Binding a minibinder to a Ralstonia DUF4376 protein

The surface covered by this binder combined strands and loops rich in nonpolar side chains with a helical region bearing many charged ones. It belonged to a DUF4376 domain-containing protein from an unclassified Ralstonia. All structures and binding changes described here were computed rather than measured.

Target sequence: MESIYMEMPLLGLLVNGVYARGDAVPNDRDNPVWREYLEFLKRGGEPLPFDPTMEWTDGRWVENRARKAERFATLKSAQIEKMRIACETALVAGFISSALGSARTYPSQDADQRNFLNAALGAEGQSPSWSTPLWSSDEEGWSLTDHTAAQVQQVNADWLAHRVAAQQKYADLIARINAATSIAEVQAIDW

Starting binder, a helical minibinder of 90 residues: MSKKEKKMKKRLEKLEEEFDNAYLFFFWIMDREPDEEYLKSILEEVLEVMEELMEEAREKFKDDPEGKRVIEEMERQYEEAREAYEERFG

Computed backbone of the complex, before any changes:
Amino acid sequence: MESIYMEMPLLGLLVNGVYARGDAVPNDRDNPVWREYLEFLKRGGEPLPFDPTMEWTDGRWVENRARKAERFATLKSAQIEKMRIACETALVAGFISSALGSARTYPSQDADQRNFLNAALGAEGQSPSWSTPLWSSDEEGWSLTDHTAAQVQQVNADWLAHRVAAQQKYADLIARINAATSIAEVQAIDW
Amino acid sequence: MSKKEKKMKKRLEKLEEEFDNAYLFFFWIMDREPDEEYLKSILEEVLEVMEELMEEAREKFKDDPEGKRVIEEMERQYEEAREAYEERFG
Repeated sequence: MESIYMEMPLLGLLVNGVYARGDAVPNDRDNPVWREYLEFLKRGGEPLPFDPTMEWTDGRWVENRARKAERFATLKSAQIEKMRIACETALVAGFISSALGSARTYPSQDADQRNFLNAALGAEGQSPSWSTPLWSSDEEGWSLTDHTAAQVQQVNADWLAHRVAAQQKYADLIARINAATSIAEVQAIDW
Repeated sequence: MSKKEKKMKKRLEKLEEEFDNAYLFFFWIMDREPDEEYLKSILEEVLEVMEELMEEAREKFKDDPEGKRVIEEMERQYEEAREAYEERFG
């Protein structure tokens, strides 16, 4: 037999009652419906988890399909936005390049990205003796170090690879979210 | 990701879940509790819970990009709930 009871959500530190046959029943020992619920629990009964898309109809809890669809669409949209933020965070978190002969971290905030583009344009057609300084870091900290034209192009290529990898991951994740058919599937998809 | 970062990510997710439950409950009960005085007291308590969750989120996660997203959504939902409360009981 399906439960006539559905949990109220935990609000702060207290359980405020239960939903019985669609009605809110307060946590009040003088309420006979609340006392019946307590006996149901003592017998090992389990209420349905809180689900605001449910309604009591014809002696049972049934889904309100419009509310379910709205909630599902909202959760998909929120999860996609979470992935967009994660992708953006990854893009600006810096990237690794060994252009100087060892692995170094290059900054990738918006201004840094513009600086790499400007450096790459400035490096076109330059002699082996040309150089321009770029910031990078290792275990010792940040330093401003000259890069040859070839080294600048390698840093730019490594930035492109970093961006493409992050953007491809984002595209793959949002495709999975859009294809998901349950709230649980949507919420299981993470960066 | 460090152990501290995983713990903080888990806490933010819990705050988001609890707030979402409070928001959904707020609008669910508004149409189902016939005793207007009892309803008012329930909704006031739900608003307080929402405020406490927002305060913790702002305190711990204001500089985190995902935290900013969560806080912005909480603020939008709280404003909606507050507006509905004032319309009903103002």

Each variant was made by substitution in the baseline, meaning the best binder design up to that point.

1. Once L24S was introduced, the predicted interaction with the target weakened. Neither the starting binder nor this variant could be placed reliably on the target, so contacts could not explain the result. Serine is smaller and more polar than leucine and less favorable in a helix, and any of these differences may have mattered in binder helix 1. Leu24 was retained.

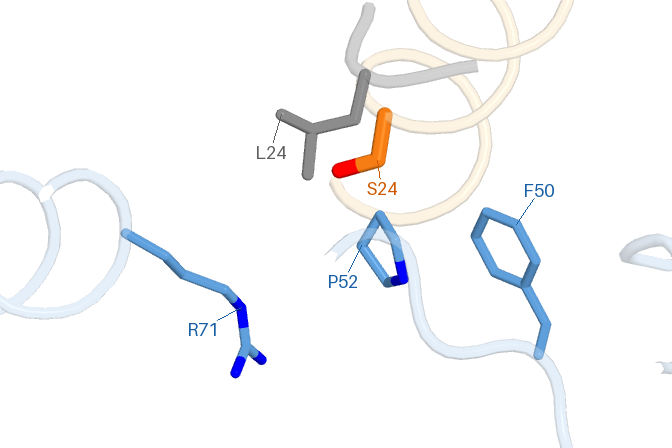
L24S beside target Phe50, Pro52 and Arg71, with the old side chain in gray, the new one in orange and target residues in blue. Only one of the repeated predictions is pictured each time, with dashes for its possible hydrogen bonds; the description keeps to bonds found in a majority of the models.

2. For D20P, the finding was that modelled binding deteriorated. The binding geometry again remained uncertain. Proline lacks the backbone amide hydrogen that a helix uses for hydrogen bonding, so it may have distorted binder helix 1. Asp20 stayed.

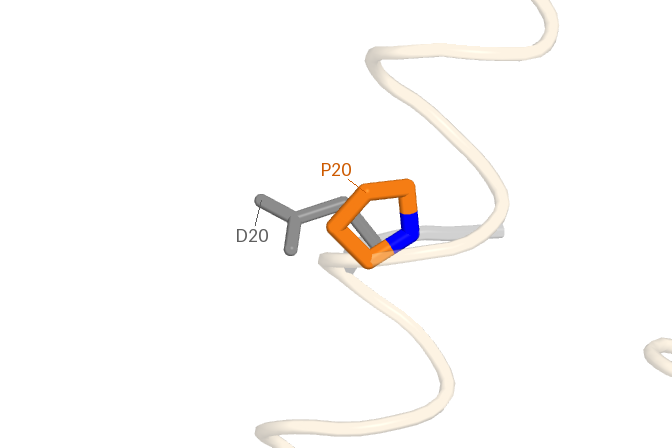
D20P, with the old binder laid onto the new pose and no target residue near enough to draw.

3. The E18Q/L24D variant, set against the baseline, was a weaker binder in the prediction. It removed one negative charge from helix 1 and put another in place of a leucine. No dependable pose emerged, and the two effects could not be separated, although the result agreed with L24S in suggesting that position 24 disfavored small polar residues. Both substitutions were discarded.

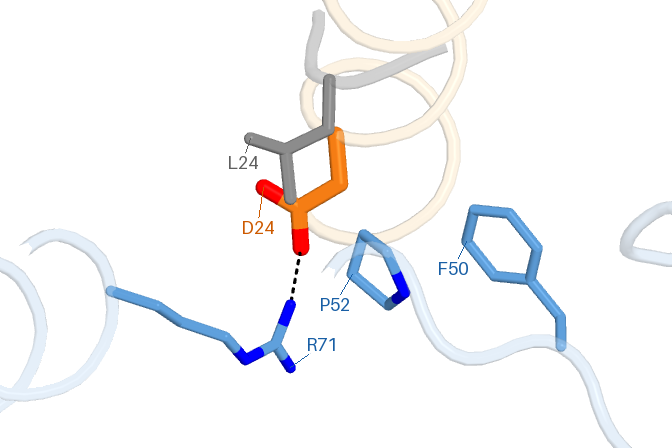
L24D beside target Phe50, Pro52 and Arg71.

4. D31E/E66L was assessed as probably a better binder, and the model now settled on a defined pose. In binder helix 1, Glu31, one methylene longer than the aspartate it replaced, formed a salt bridge with target Arg67. In helix 3, Leu66 lay against target Lys82 and Ile85, where a leucine can share nonpolar surface with both the isoleucine and the lysine's hydrocarbon stem. Either substitution could have been responsible, and both entered the baseline.

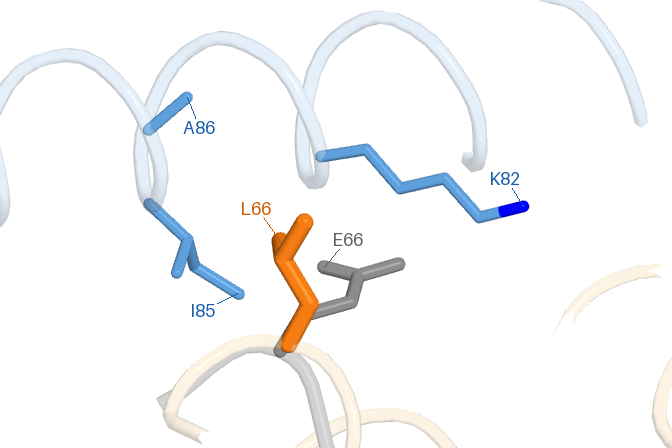
E66L beside target Lys82, Ile85 and Ala86.

5. Compared with the baseline, D20I/V49A ranked far lower for predicted binding. Binder Asp20 had formed a salt bridge with target Arg71, and Val49 in helix 2 had rested on target Leu11. The variant could no longer be positioned with confidence. Removing a charge partner while shrinking a nonpolar contact plausibly explained this, though the share of each was unknown. The pair was rejected.

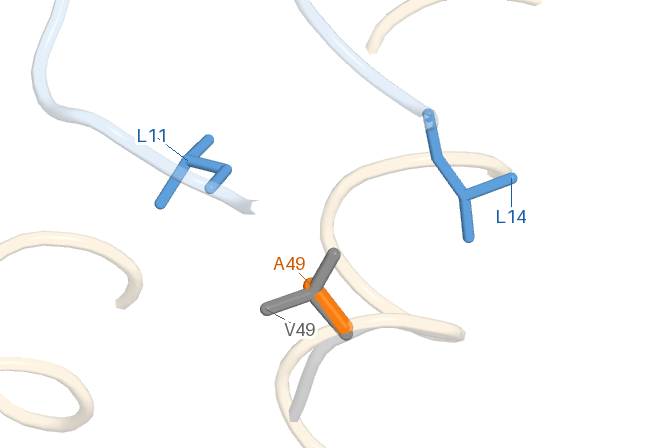
V49A beside target Leu11 and Leu14, with the variant laid onto the earlier design's pose.

6. Checked in silico, R69Y looked like a large upgrade. Arg69 in binder helix 3 had made a salt bridge with target Glu81 and leaned on Ile85. Tyr69 instead lay across target Glu81, Lys82 and Ile85, while binder Leu66 gave up its contact with Ile85. The broad ring apparently gained more by covering the isoleucine and the stems of the charged residues than the arginine had by ion pairing. Tyr69 was carried forward.

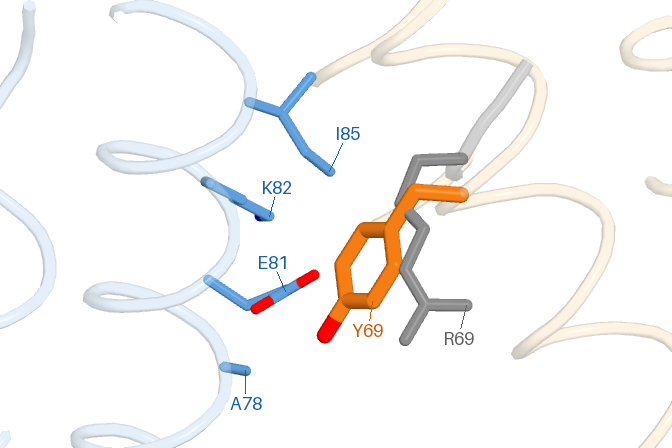
R69Y beside target Ala78, Glu81, Lys82 and Ile85.

7. With E18Y/E72A in place, the computed interaction strengthened. Glu18 in binder helix 1 had only grazed target Leu11, whereas Tyr18 settled against Pro9 and Leu10 in a nonpolar target loop. Position 72 in helix 3 made no lasting contact before or after. The pose also shifted: binder Asn21 met target Phe50, binder Trp28 exchanged target Met6 and Tyr19 for Leu14, binder Arg32 gained a salt bridge with target Glu55, and binder Phe25 left target Pro9. The tyrosine offered a plausible explanation but was not tested alone. Both substitutions joined the baseline.

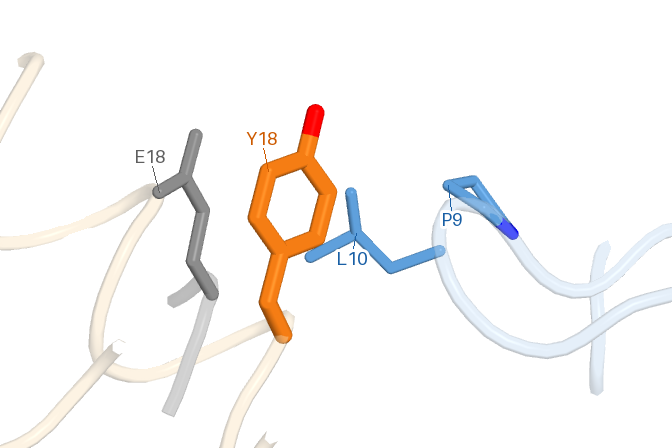
E18Y beside target Pro9 and Leu10.

8. The result for N21D was that predicted binding held steady. At this helix 1 position, asparagine and aspartate both sat against target Phe50. Their shapes are nearly identical, which suggested that the contact depended little on charge. Asn21 was kept.

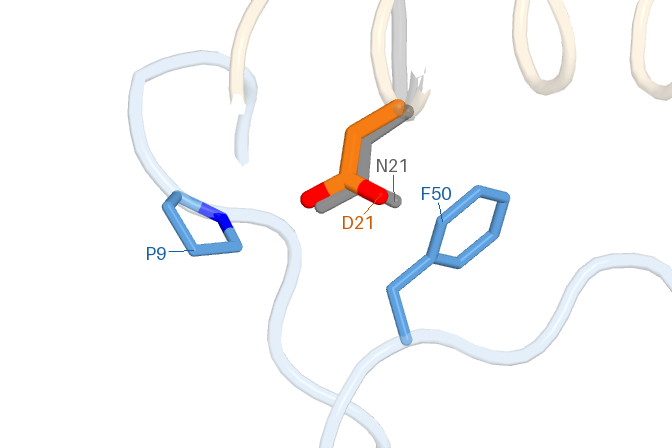
N21D beside target Pro9 and Phe50.

9. The E17K/N21D variant was modelled as roughly equivalent to the baseline. Binder position 17 in helix 1 had no stable target partner as either glutamate or lysine, which probably explained why charge reversal was tolerated. Asp21 preserved the contact with target Phe50. Neither substitution was adopted.

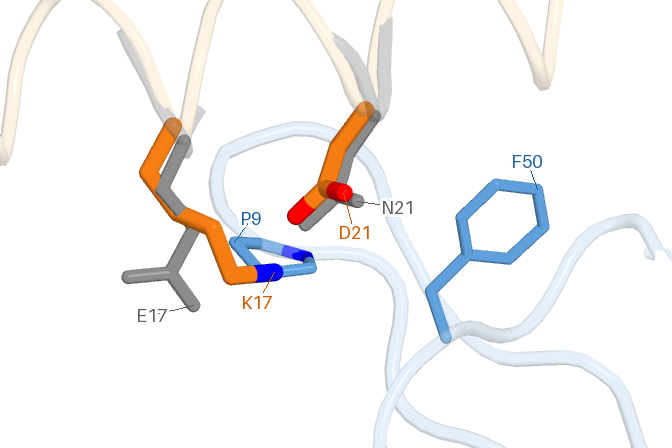
E17K/N21D with target Pro9 and Phe50.

10. K4E/S41G was probably a neutral change, according to the computation. Position 4 in binder helix 1 did not engage the target in either form. Ser41 in helix 2 had hydrogen bonded to target Arg21, in part through the backbone, whereas Gly41 only brushed it. Those bonds seemed to contribute little, perhaps because water can readily replace them. The baseline stood.

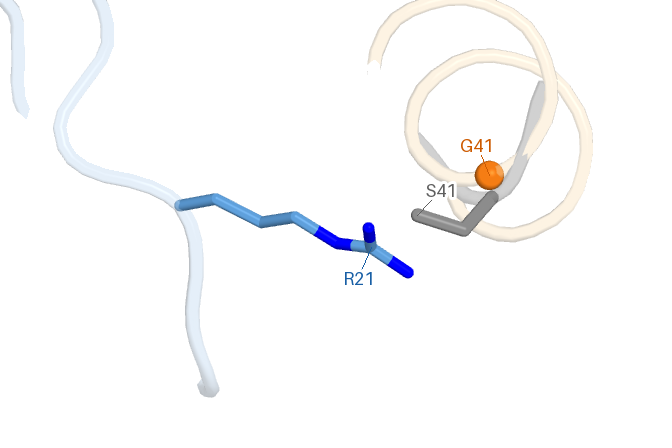
S41G beside target Arg21.

11. Benchmarked against the baseline, S41G/E45M ranked about equally for predicted binding. Binder helix 2 lost both the Ser41 hydrogen bonds and the Glu45 salt bridge to target Arg21. Gly41 found no steady partner, and Met45 made only glancing contact with target Leu10, Leu11 and Tyr19. The polar network around the arginine therefore appeared dispensable, but the pair offered no advantage and was dropped.

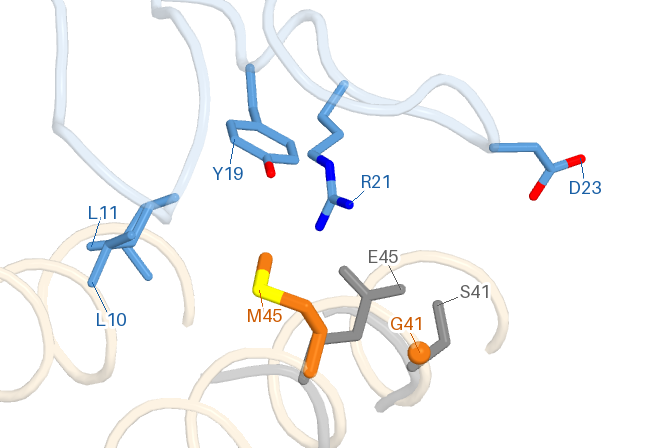
S41G/E45M with target Leu10, Leu11, Tyr19, Arg21 and Asp23.

12. Examined computationally, N21D/S41G appeared to make little difference. Binder Asp21 stayed against target Phe50, Gly41 lost the serine's hold on target Arg21, and binder Leu53 parted from target Leu10. The combination was tolerated much as each substitution had been earlier, and it was not carried forward.

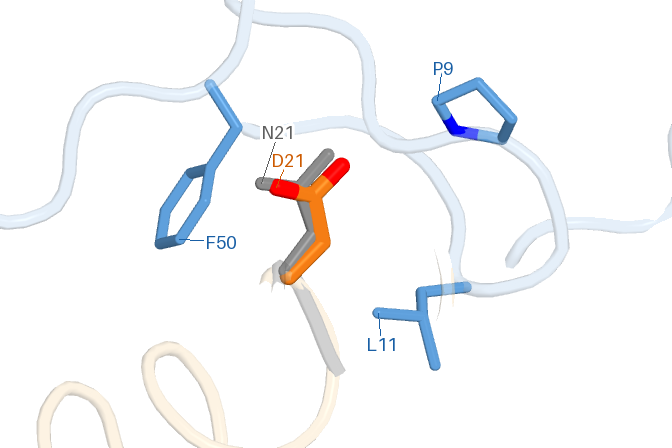
N21D beside target Pro9, Leu11 and Phe50.

13. After K4E/N21D was introduced, the modelled interaction persisted essentially unaltered. Binder position 4 remained free of steady contacts, and position 21 still met target Phe50. Elsewhere, the backbone hydrogen bond between binder Ser41 and target Arg21 disappeared, as did the contact of binder Leu53 with target Leu10, suggesting that both were peripheral. The baseline was unchanged.

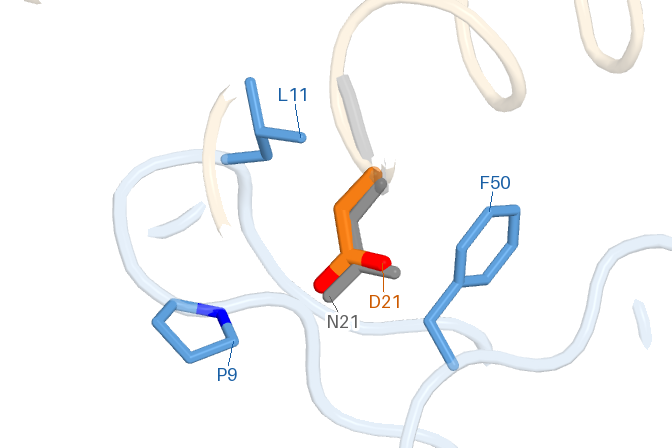
N21D with target Pro9, Leu11 and Phe50.

14. For E45L/P65N, computed binding stayed about level. In binder helix 2, Leu45 traded the salt bridge with target Arg21 for nonpolar contact with target Ala24, and Ser41 lost its backbone hydrogen bond to that arginine. In helix 3, Pro65 had skimmed target Ile85 and Thr89, whereas Asn65 hydrogen bonded to Thr89. Gains and losses may have cancelled, or all may have been small. Neither substitution was kept.

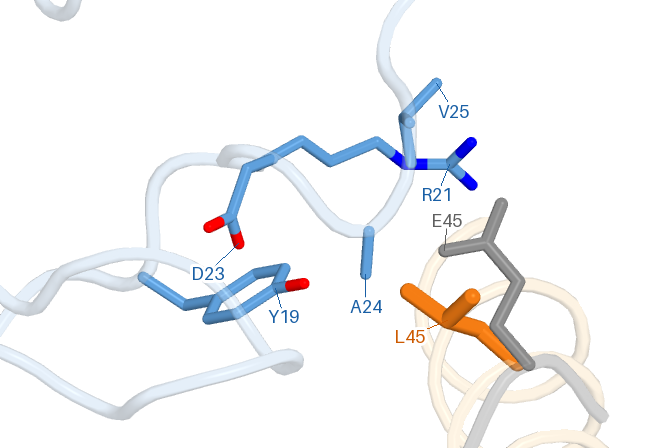
E45L beside target Tyr19, Arg21, Asp23, Ala24 and Val25.

15. The R32Q/L66M variant, set beside the baseline, was predicted to be a comparable binder. Arg32 in binder helix 1 had paired with target Glu55 but also stood near the like charge of target Arg67. Gln32 engaged neither, so an attraction and a repulsion probably vanished together. In helix 3, Met66 kept the leucine's contact with target Lys82 and also reached Ile85. The pair was set aside.

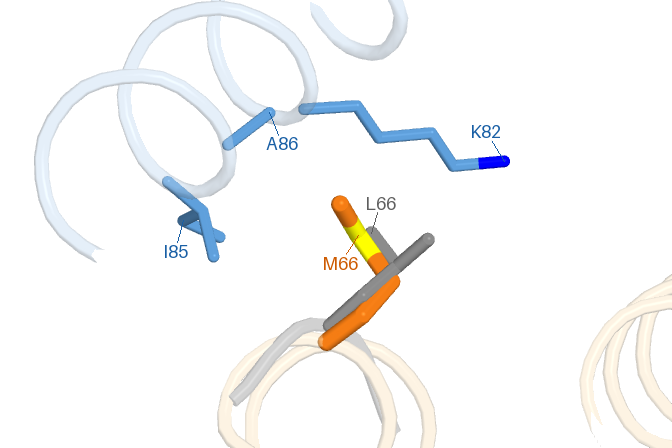
L66M beside target Lys82, Ile85 and Ala86.

16. L24M/I29F, both in binder helix 1, registered as probably neutral for modelled binding. Met24 lay against target Pro52 and Arg71 as leucine had, consistent with a preference for a sizeable nonpolar side chain. Phe29 made fuller contact with target Tyr19 than isoleucine had, and binder Ile42 reached target Arg21. However, binder Ser41 lost its backbone hydrogen bond to that arginine, and binder Leu53 left target Leu10. With no net benefit, the baseline was retained.

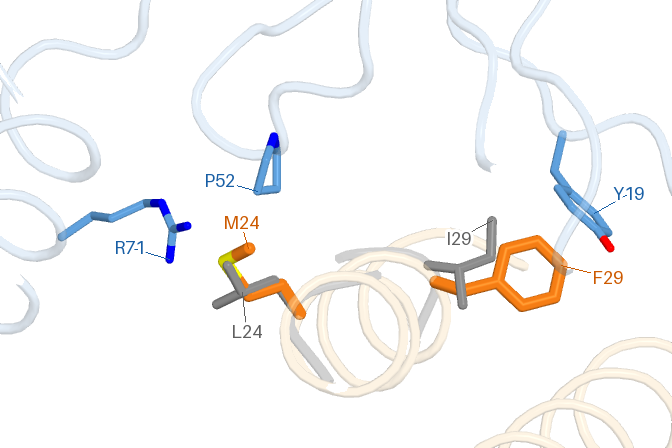
L24M/I29F with target Tyr19, Pro52 and Arg71.

17. Relative to the baseline, E45Q ranked about the same for expected binding. The neutral amide in binder helix 2 gave up the salt bridge with target Arg21 and only lightly touched target Tyr19. Binder Ser41 also lost its hydrogen bonds to the arginine. This single substitution supported the inference that the network added little, and it was not adopted.

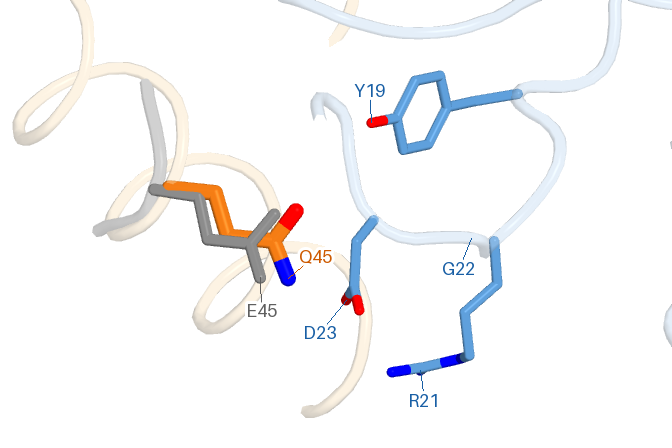
E45Q beside target Tyr19, Arg21, Gly22 and Asp23.

18. Tested in silico, V46M/Y69T looked like a severe downgrade. Met46 in binder helix 2 pressed against target Leu11, which valine had scarcely reached, while binder Val49 and Leu53 both lost target Leu10. In helix 3, Thr69 retained target Ile85 but lacked the tyrosine's reach to Glu81 and Lys82. Given the effect of R69Y, loss of the ring was a likely cause, although crowding by methionine may also have contributed. Both substitutions were rejected.

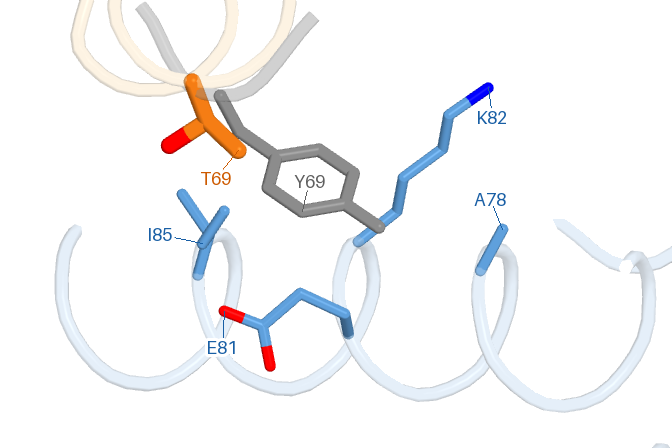
Y69T beside target Ala78, Glu81, Lys82 and Ile85.

The best design overall was variant 7, which carried E18Y/D31E/E66L/R69Y/E72A. It had a confidently modelled interface and was predicted to bind far better than the starting binder.

Final sequence: MSKKEKKMKKRLEKLEEYFDNAYLFFFWIMEREPDEEYLKSILEEVLEVMEELMEEAREKFKDDPLGKYVIAEMERQYEEAREAYEERFG

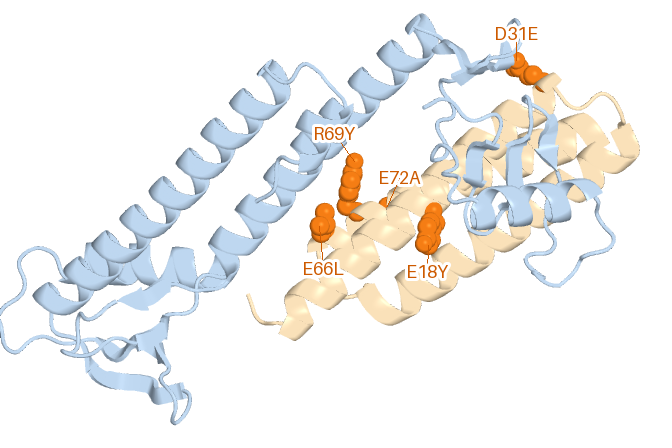
The whole final complex, with the target in pale blue, the binder in pale orange and side chains that differ from the start as orange spheres.

The predictions favored nonpolar coverage of two target regions. On the target helix bearing Glu81, Lys82 and Ile85, they favored a broad aromatic side chain at binder position 69, the only site where a single substitution produced a large gain. Leucine or methionine suited the neighboring position 66. On the target's strands and loops, the preferred design placed its Tyr18 against Pro9 and Leu10, its Val49 against Leu10 and Leu11, and its Leu24, replaceable by methionine, against Pro52 and the helical Arg71. Binder Phe25 covered target Met8, Leu11, Tyr19 and Phe50, and binder Trp28 met target Leu14 and Pro52 and the backbone of Met54, although neither aromatic residue was varied.

Among charged positions, the predictions supported keeping binder Asp20 opposite target Arg71. The salt bridges from binder Lys9 to target Asp190 and from binder Glu16 to target Lys82 went untested, and that of binder Glu31 was not among the final contacts. Binder positions 4, 17, 21, 41 and 45 tolerated the substitutions tried. The changes to avoid were proline at position 20, small polar residues at 24, and the pairs D20I/V49A and V46M/Y69T, each of which replaced side chains with established target contacts and sharply lowered predicted binding.